Editing a minibinder against a DUF402 protein

The target is a DUF402 domain-containing protein from Aliicoccus persicus. The site consists mainly of the strands and loops at its amino terminus, which are rich in lysine and arginine, together with a few residues from later in the chain. The binder is a 79-residue miniprotein.

Target sequence: MRTKFIDKRGWRRVTDSSYKEQLVTLDDERCLVGLIRINKVTNPLTVKIVGEDVCVVAPGYRWLTIMPENKYYSITVMYDEDWKVLQYYIDINYEHTLELDNARRKDLYLDVLVLPSGKKEVVDKKDLKHALKKDKVTKEQFDFAYSIVDEVYQMLDSDFNGFTTFCNDCKEVMNK

Starting binder sequence: QLSGRYRHPTYASWAERRRPILERFFRARRRGASRAELEAIFEELVRRVGLADDDAQPNMDDEDVFELLLVAPDGDDDV

Predicted complex (target, then binder):
């Protein structure tokens, strides 16, 4: 598993940024929320998301990461310079650490990519499969990762507007 | 609460913080420290500083980076 920090410390592409974070409680869910404002980059980053090419890193863009204490996924909402949502990037995680100045998670390989339309895909399945073959994860951890993907899909399919409202509420808290 | 210590979580700021822990790792390795001692220093590096971030996905697990550090040239800054 890879340890990933919410503030993305050591990010080679982003050469100048600002960052702030808060512990918040919304809808009885305690979360660590981090906001990166991207000022300078070496090169913009365009990625393919559900068959669409989307620029997700550029000057003036913002990344909002939401790490719920009692979930096994974190959400990165990627915004353009006008606060328009570019994608929701949902990491599947084995462990969350809600420490101010040191907030981090252990990445469990799978990710759910979600467009503003609600179209979604699971990525990095082969990385999880290779990790199982290399004894980097147990069969239980492998099955757990997919069970969390199913939880995320059920949440998104049952109440996508509830999900986007929750993300927007976290953004509004960070902008107060 | 707001984090007041990190205005710019940039590569340069990160690289400056990791240097003392990496220096301690390589000194211990030169002295023939046990694998368990080297793992403890590496776990401190990961927990307190983190590893380099190569965009939207990690290239290696934390454990794979540790294995690279066991055989890396002294003073290797690429991890």
């Amino acid at each position: 598993m890879r340890t990933k920090f919410i503030d993305k410390r050591g990010w080679r592409r982003v050469t100048d940024s600002s960052y702030k974070e808060q512990l918040v409680t919304l809808d009885d869910e305690r979360c660590l929320v981090g906001l990166i404002r991207i000022n300078k980059v070496t090169n913009p980053l365009t990625v393919k998301i559900v068959g669409e090419d989307v620029c997700v890193v550029a000057p003036g863009y913002r990344w909002l990461t939401i790490m719920p204490e009692n979930k096994y996924y974190s959400i990165t909402v990627m915004y353009d310079e006008d606060w328009k949502v570019l994608q929701y990037y949902i990491d599947i995680n084995y462990e969350h650490t809600l420490e101010l100045d040191n907030a981090r998670r252990k990445d469990l390989y799978l990710d759910v990519l979600v467009l503003p339309s609600g179209k979604k895909e699971v990525v990095d399945k082969k990385d999880l499969k290779h990790a199982l073959k290399k004894d980097k994860v147990t069969k239980e951890q492998f099955d757990f990762a997919y069970s969390i993907v199913d939880e995320v899909y059920q949440m998104l399919d049952s109440d996508f507007n509830g999900f986007t409202t929750f993300c927007n509420d976290c953004k509004e808290v960070m902008n107060k | 609460q707001l984090s007041g210590r990190y205005r710019h979580p940039t590569y340069a700021s990160w690289a400056e913080r990791r240097r003392p822990i990496l220096e301690r790792f390589f000194r211990a390795r030169r002295r023939g420290a046990s694998r368990a001692e080297l793992e403890a220093i590496f776990e401190e590096l990961v927990r307190r500083v983190g590893l380099a971030d190569d965009d939207a996905q990690p290239n290696m697990d934390d454990e794979d980076v540790f294995e690279l550090l066991l055989v890396a040239p002294d003073g290797d800054d690429d991890v």

All structures and changes in binding described here come from computation on predicted interfaces, and none is measured. Each design is made from the best so far, called the working design, and is compared with it.

The first design carries D53I, and predicted binding is greatly diminished by it. The binder's D53 lies in an acidic loop and forms a salt bridge with the target's K8. With isoleucine there, no reliable bound arrangement emerges. A branched, hydrophobic side chain may fit poorly in this polar loop, quite apart from the loss of charge. The edit is dropped.

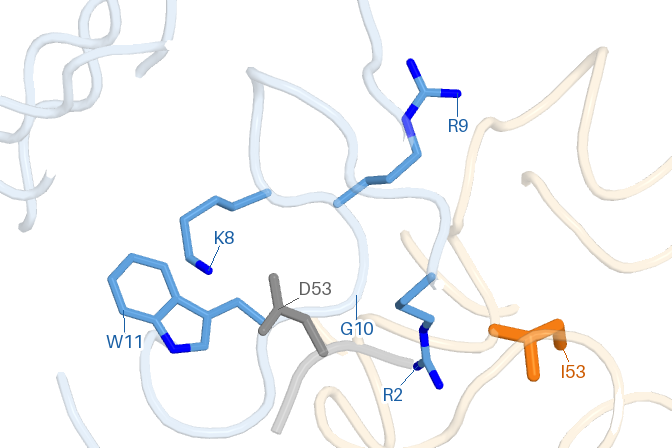
D53I laid onto the earlier pose near target K8, G10 and W11, with the old side chain gray, the new one orange and target residues blue. Dashes in these pictures mark polar contacts in a single prediction; the text counts only contacts that most of the models share.

With A52K, the binder is likely on par with the working design. This loop position hydrogen-bonds to the target's R2 through its backbone, which lysine can do as well as alanine. The new positive charge sits near target R12, but the binder's D78 gains a salt bridge to that arginine, perhaps offsetting the repulsion. Alanine stays.

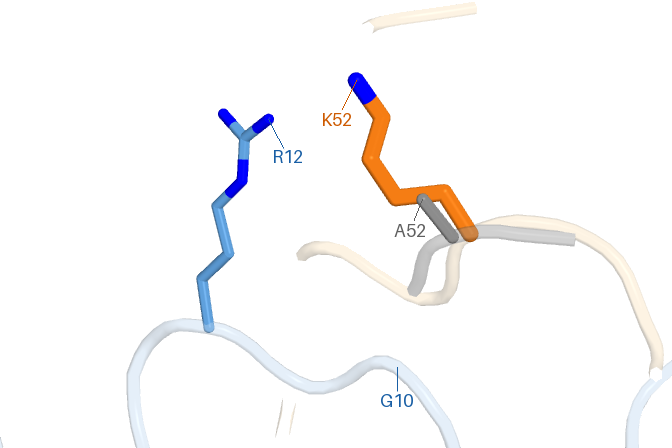
A52K beside target G10 and R12.

L2Q/V49K is a large predicted loss for binding. The binder's L2, in its opening loop, rests against target Q22, while V49, in the second helix, only grazes target F5 and R9. Both edits make a hydrophobic residue polar, and the lysine could bring like charge toward R9. The variant cannot be placed on the target with confidence, and neither edit can be singled out. Both are discarded.

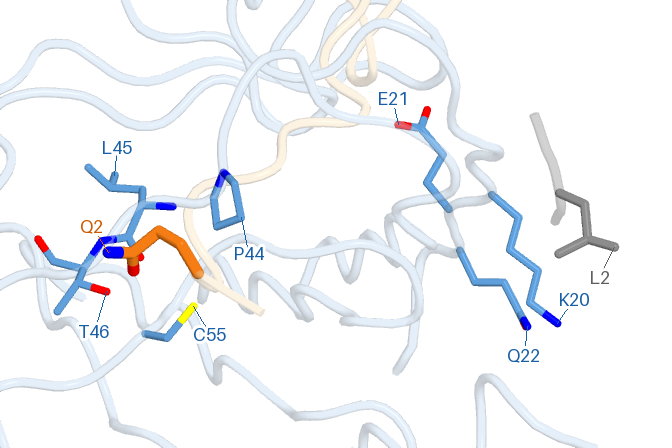
L2Q laid onto the earlier pose near target K20, E21 and Q22.

After R47Q/N59D, computed affinity for the target improves. At position 47, in the binder's second helix, glutamine keeps the backbone hydrogen bond to target N102 and adds a hydrogen bond to target R104. In the loop that follows, N59 has no lasting contact, whereas D59 forms a salt bridge with target K4. Removing a positive charge and adding a negative one both plausibly suit this basic surface, though their shares are unknown. The pair enters the working design.

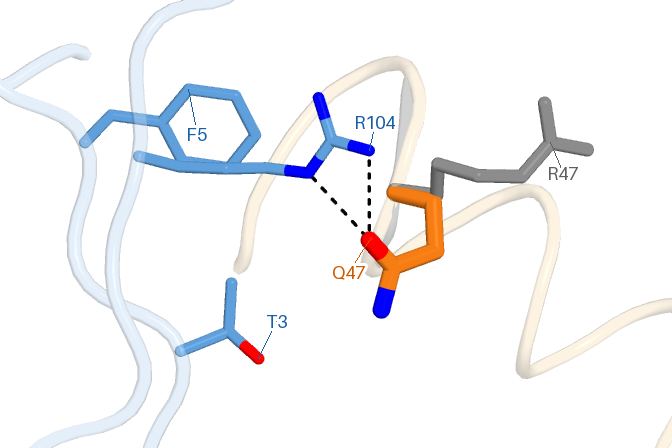
R47Q with target T3, F5 and R104.

What D62L produces is much weaker predicted binding. D62, in the binder's third helix, grips the very start of the target: it pairs backbone to backbone with M1, lies against R2 and T3, and hydrogen-bonds to T3, including its backbone. Leucine is similar in size, but its side chain cannot accept hydrogen bonds, which may be why no convincing complex is found. Aspartate is retained.

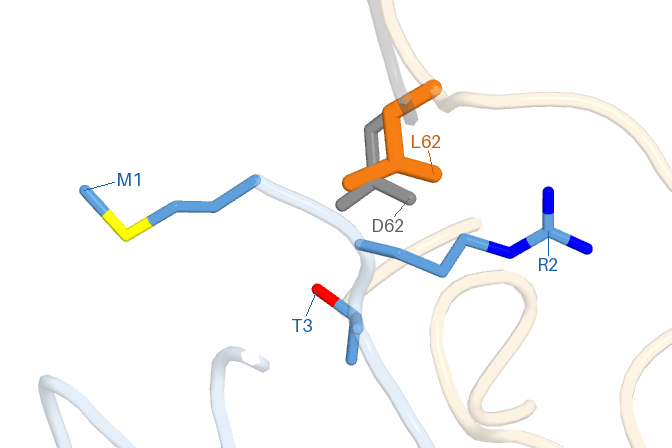
D62L laid onto the earlier pose at target M1, R2 and T3.

Taken on its own, M60E appears binding-neutral in the model. Like position 52, this binder loop residue holds target R2 through its backbone, and glutamate preserves the bond without adding a salt bridge. Several nearby contacts lapse, including that between binder D59 and target K4, so that bridge seems dispensable here. Methionine remains.

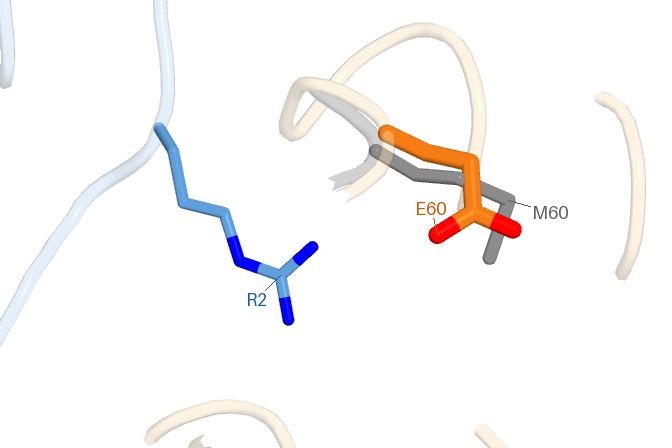
M60E beside target R2.

Next comes W14E/L51I, which sharply reduces modelled binding. In the binder's first helix, W14 lies against target R9 and G10, and glutamate still reaches both, though with a much smaller side chain. In the loop, L51 sits against target R2, whereas isoleucine only brushes R2 and R9. Binder D59 also comes close to the like-charged target D107. Poorer packing is a reasonable explanation, but it cannot be assigned to one edit. Neither is kept.

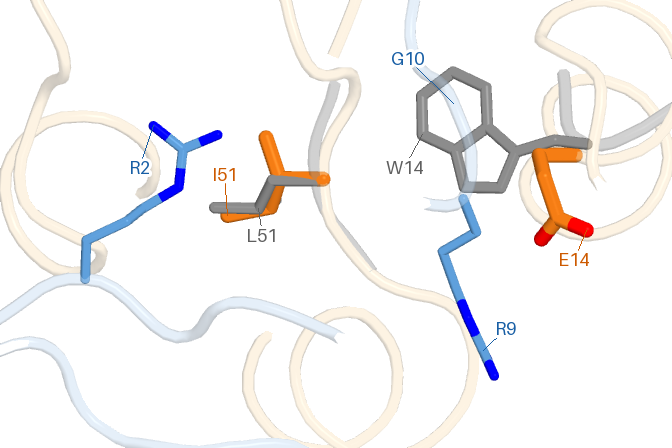
W14E and L51I with target R2, R9 and G10.

D62G likely makes a far poorer binder than the working design. Glycine retains only a faint touch on target M1, and the hydrogen bonds to M1 and T3 disappear. Elsewhere, binder V46 leaves target T3 and binder D61 stops packing against target Y109. Since both a hydrophobic side chain and the absence of one fare badly, the aspartate's polar bonding probably anchors this region. D62 stays.

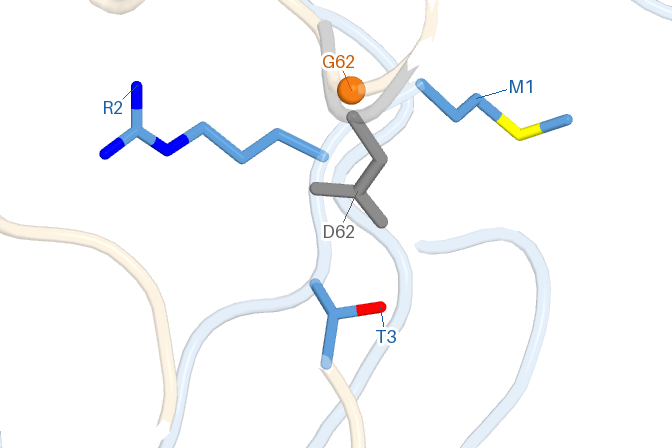
D62G at target M1, R2 and T3.

R7K/D64P is a loss for predicted binding. In the binder's strand, lysine keeps the arginine's backbone pairing and packing with target Y19 and its salt bridge with target D7, and adds a bridge to target D101. In the third helix, proline gives up D64's salt bridge with target K136, and binder D62 no longer packs against target T3. Proline, which lacks a backbone NH, may disturb that helix, making it the likelier cause, although the edits are not separated. Both are dropped.

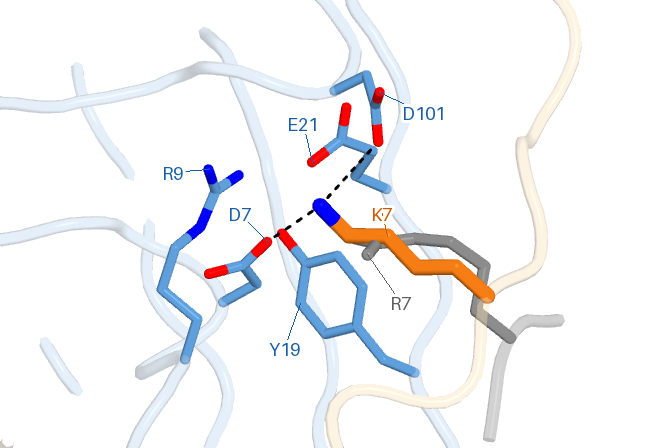
R7K among target D7, R9, Y19, E21 and D101.

Expected affinity after H8W/Q57L is greatly reduced. In the working design, H8 of the binder's strand makes only glancing contact with target S17 and S18, and Q57 in the loop has no persistent partner. The variant has no dependable pose, which these sparse contacts do not explain. The tryptophan's bulk or a change in loop shape could be responsible. The pair is set aside.

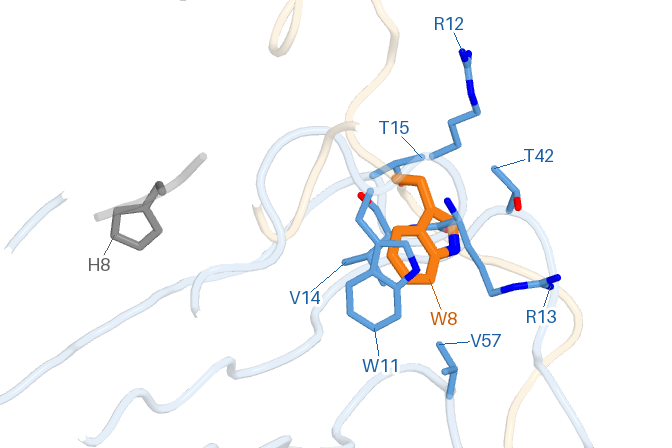
H8W laid onto the earlier pose near target W11, R12, R13, V14 and T15.

R7P/D53N leaves computed binding essentially unaltered. Proline in the binder's strand loses the contacts with target D7 and Y19. Asparagine in the loop loses the salt bridge with target K8 and the backbone bond with R12, but still pairs with the backbone of G10 and rests on W11. Set beside D53I, this suggests that a small polar residue matters more at position 53 than the charge does. The working design is unchanged.

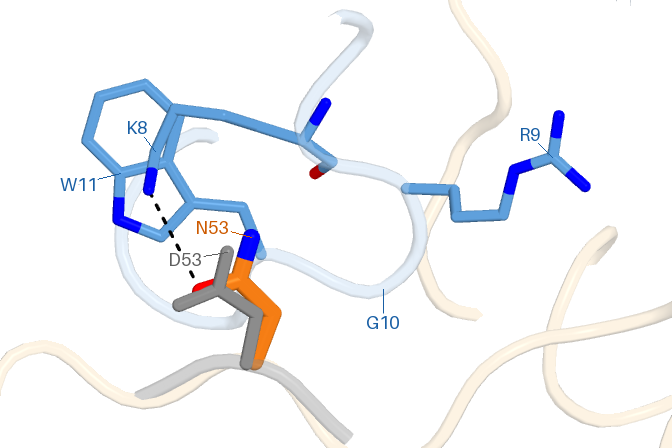
D53N with target K8, R9, G10 and W11.

By itself, R7W appears neither to favor nor to disfavor modelled binding. Tryptophan keeps the backbone pairing with target Y19 but loses the packing there and the salt bridge with target D7, while binder D78 gains a bridge to target R12. Binder position 7 thus seems tolerant, which strengthens the suspicion that D64P caused the earlier loss. Arginine is left in place.

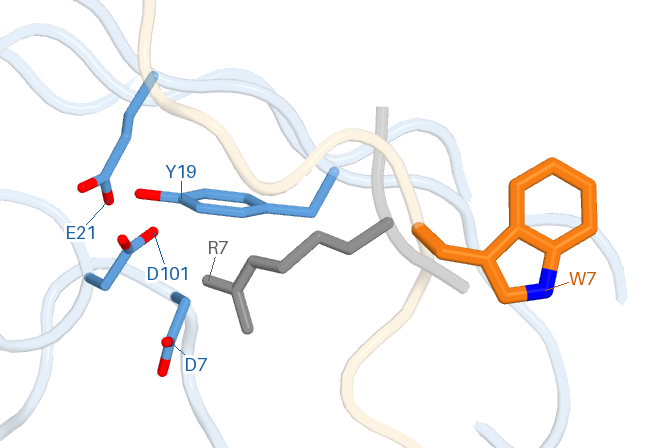
R7W near target D7, Y19, E21 and D101.

With A52V, predicted binding to the target is enhanced. Valine keeps the binder loop's backbone bond to target R2 and adds packing against target R12, without the like charge that lysine brings. The bridge from binder D78 to R12 appears again, but it also accompanies the neutral A52K and R7W, so the compact hydrophobic contact is the more plausible source of the gain. A52V joins the working design.

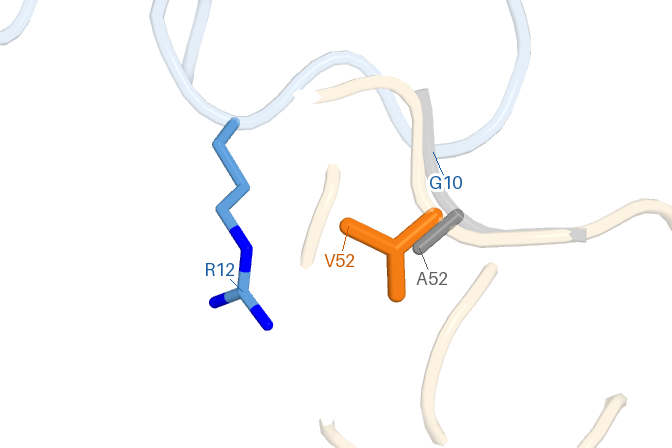
A52V beside target G10 and R12.

G4N likely gives a binder comparable to the working design. Glycine in the binder's opening loop scarcely reaches target E21 and Q22. Asparagine settles against Q22, and binder R5 gains a backbone pairing with E21. These additions lie at the rim of the site, where they seem to count for little. Glycine is kept.

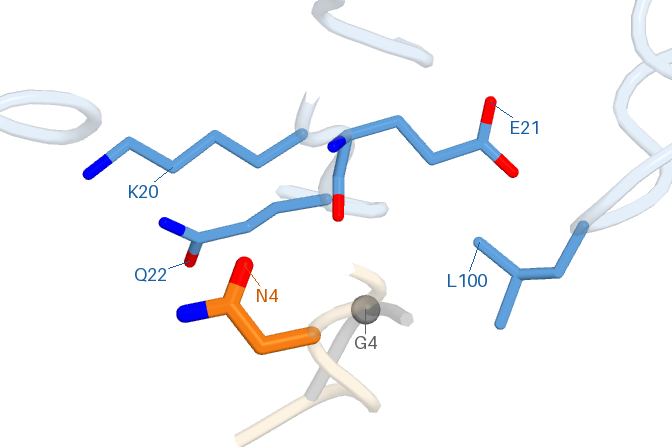
G4N near target K20, E21 and Q22.

Y11T is computed to be binding-neutral. The tyrosine, in the binder's first helix, lies over target G10 and R12, while the smaller threonine merely skims target V14. Binder V49 gains a backbone bond to target R9, and binder D55 loses its packing on target L45. The ring is apparently not essential, but threonine offers no advantage and is not adopted.

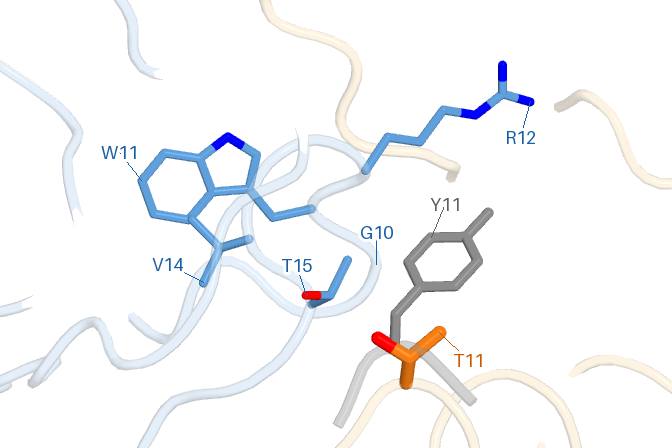
Y11T among target G10, W11, R12, V14 and T15.

Predicted affinity after P9Y is improved. Proline in the binder's strand rests on target Y19 but has no backbone NH to donate. Tyrosine keeps that packing, pairs its backbone with target S17, and both touches and hydrogen-bonds to target D7. Nearby, binder H8 now bonds to target D16 and binder Y11 pairs with the backbone of target T15, although binder V52 loses its packing on target R12. Fuller strand pairing and the polar aromatic side chain probably both contribute. P9Y is carried forward.

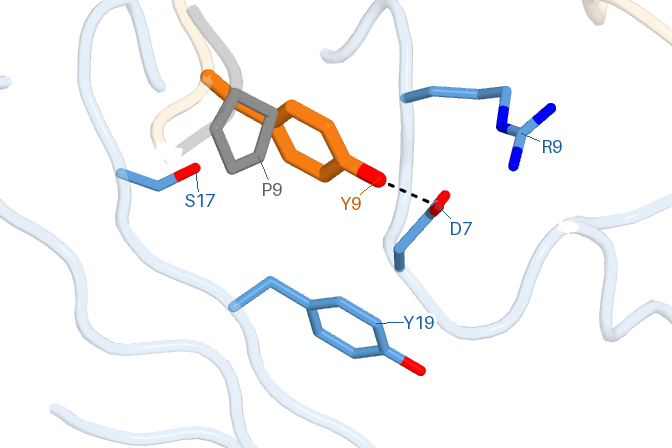
P9Y with target D7, R9, S17 and Y19.

What Y6D produces is about the same modelled binding. Just before the binder's strand, Y6 spreads across target S18, Y19 and K20. Aspartate touches only K20 and forms no salt bridge with it. The smaller footprint carries no evident cost, which the contacts do not explain. Tyrosine stays.

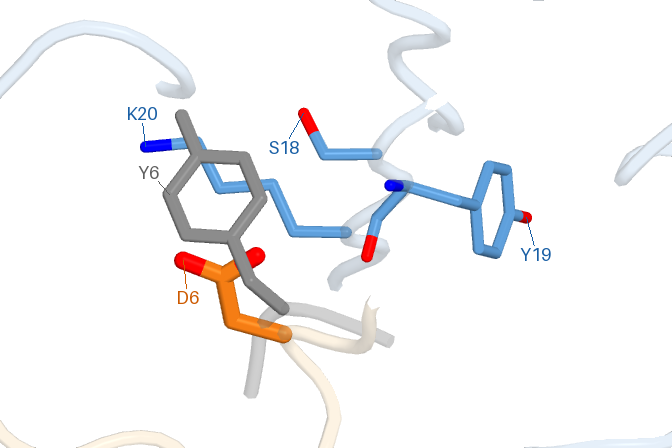
Y6D beside target S18, Y19 and K20.

The best design overall combines P9Y, R47Q, A52V and N59D. It has a confidently modelled interface and is predicted to bind far better than the starting binder.

Final binder sequence: QLSGRYRHYTYASWAERRRPILERFFRARRRGASRAELEAIFEELVQRVGLVDDDAQPDMDDEDVFELLLVAPDGDDDV

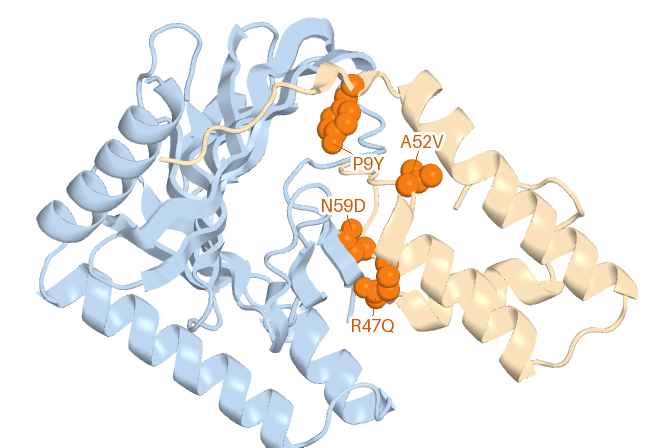
The whole final complex, with the target pale blue, the binder pale orange and the side chains that differ from the start as orange spheres.

For this target, the predictions favor a binder that pairs a strand with the T15 to Y19 stretch and lays an acidic loop across the basic amino terminus. In the strand, binder position 9 does best with tyrosine, which offers a free backbone NH and can reach target D7. Position 62 calls for aspartate to hold target M1 through T3, position 53 for a small polar residue such as aspartate or asparagine, and position 52 for a compact hydrophobic one such as valine. Glutamine at 47 and aspartate at 59, facing target R104 and K4, are favored as a pair. Binder positions 4, 6, 7, 11 and 60 tolerate the replacements tried.

The predictions disfavor leucine or glycine at binder position 62 and isoleucine at 53. They also argue for keeping L2 and V49, W14 and L51, H8 and Q57, and probably D64, with less certainty about each residue because these are only changed in pairs.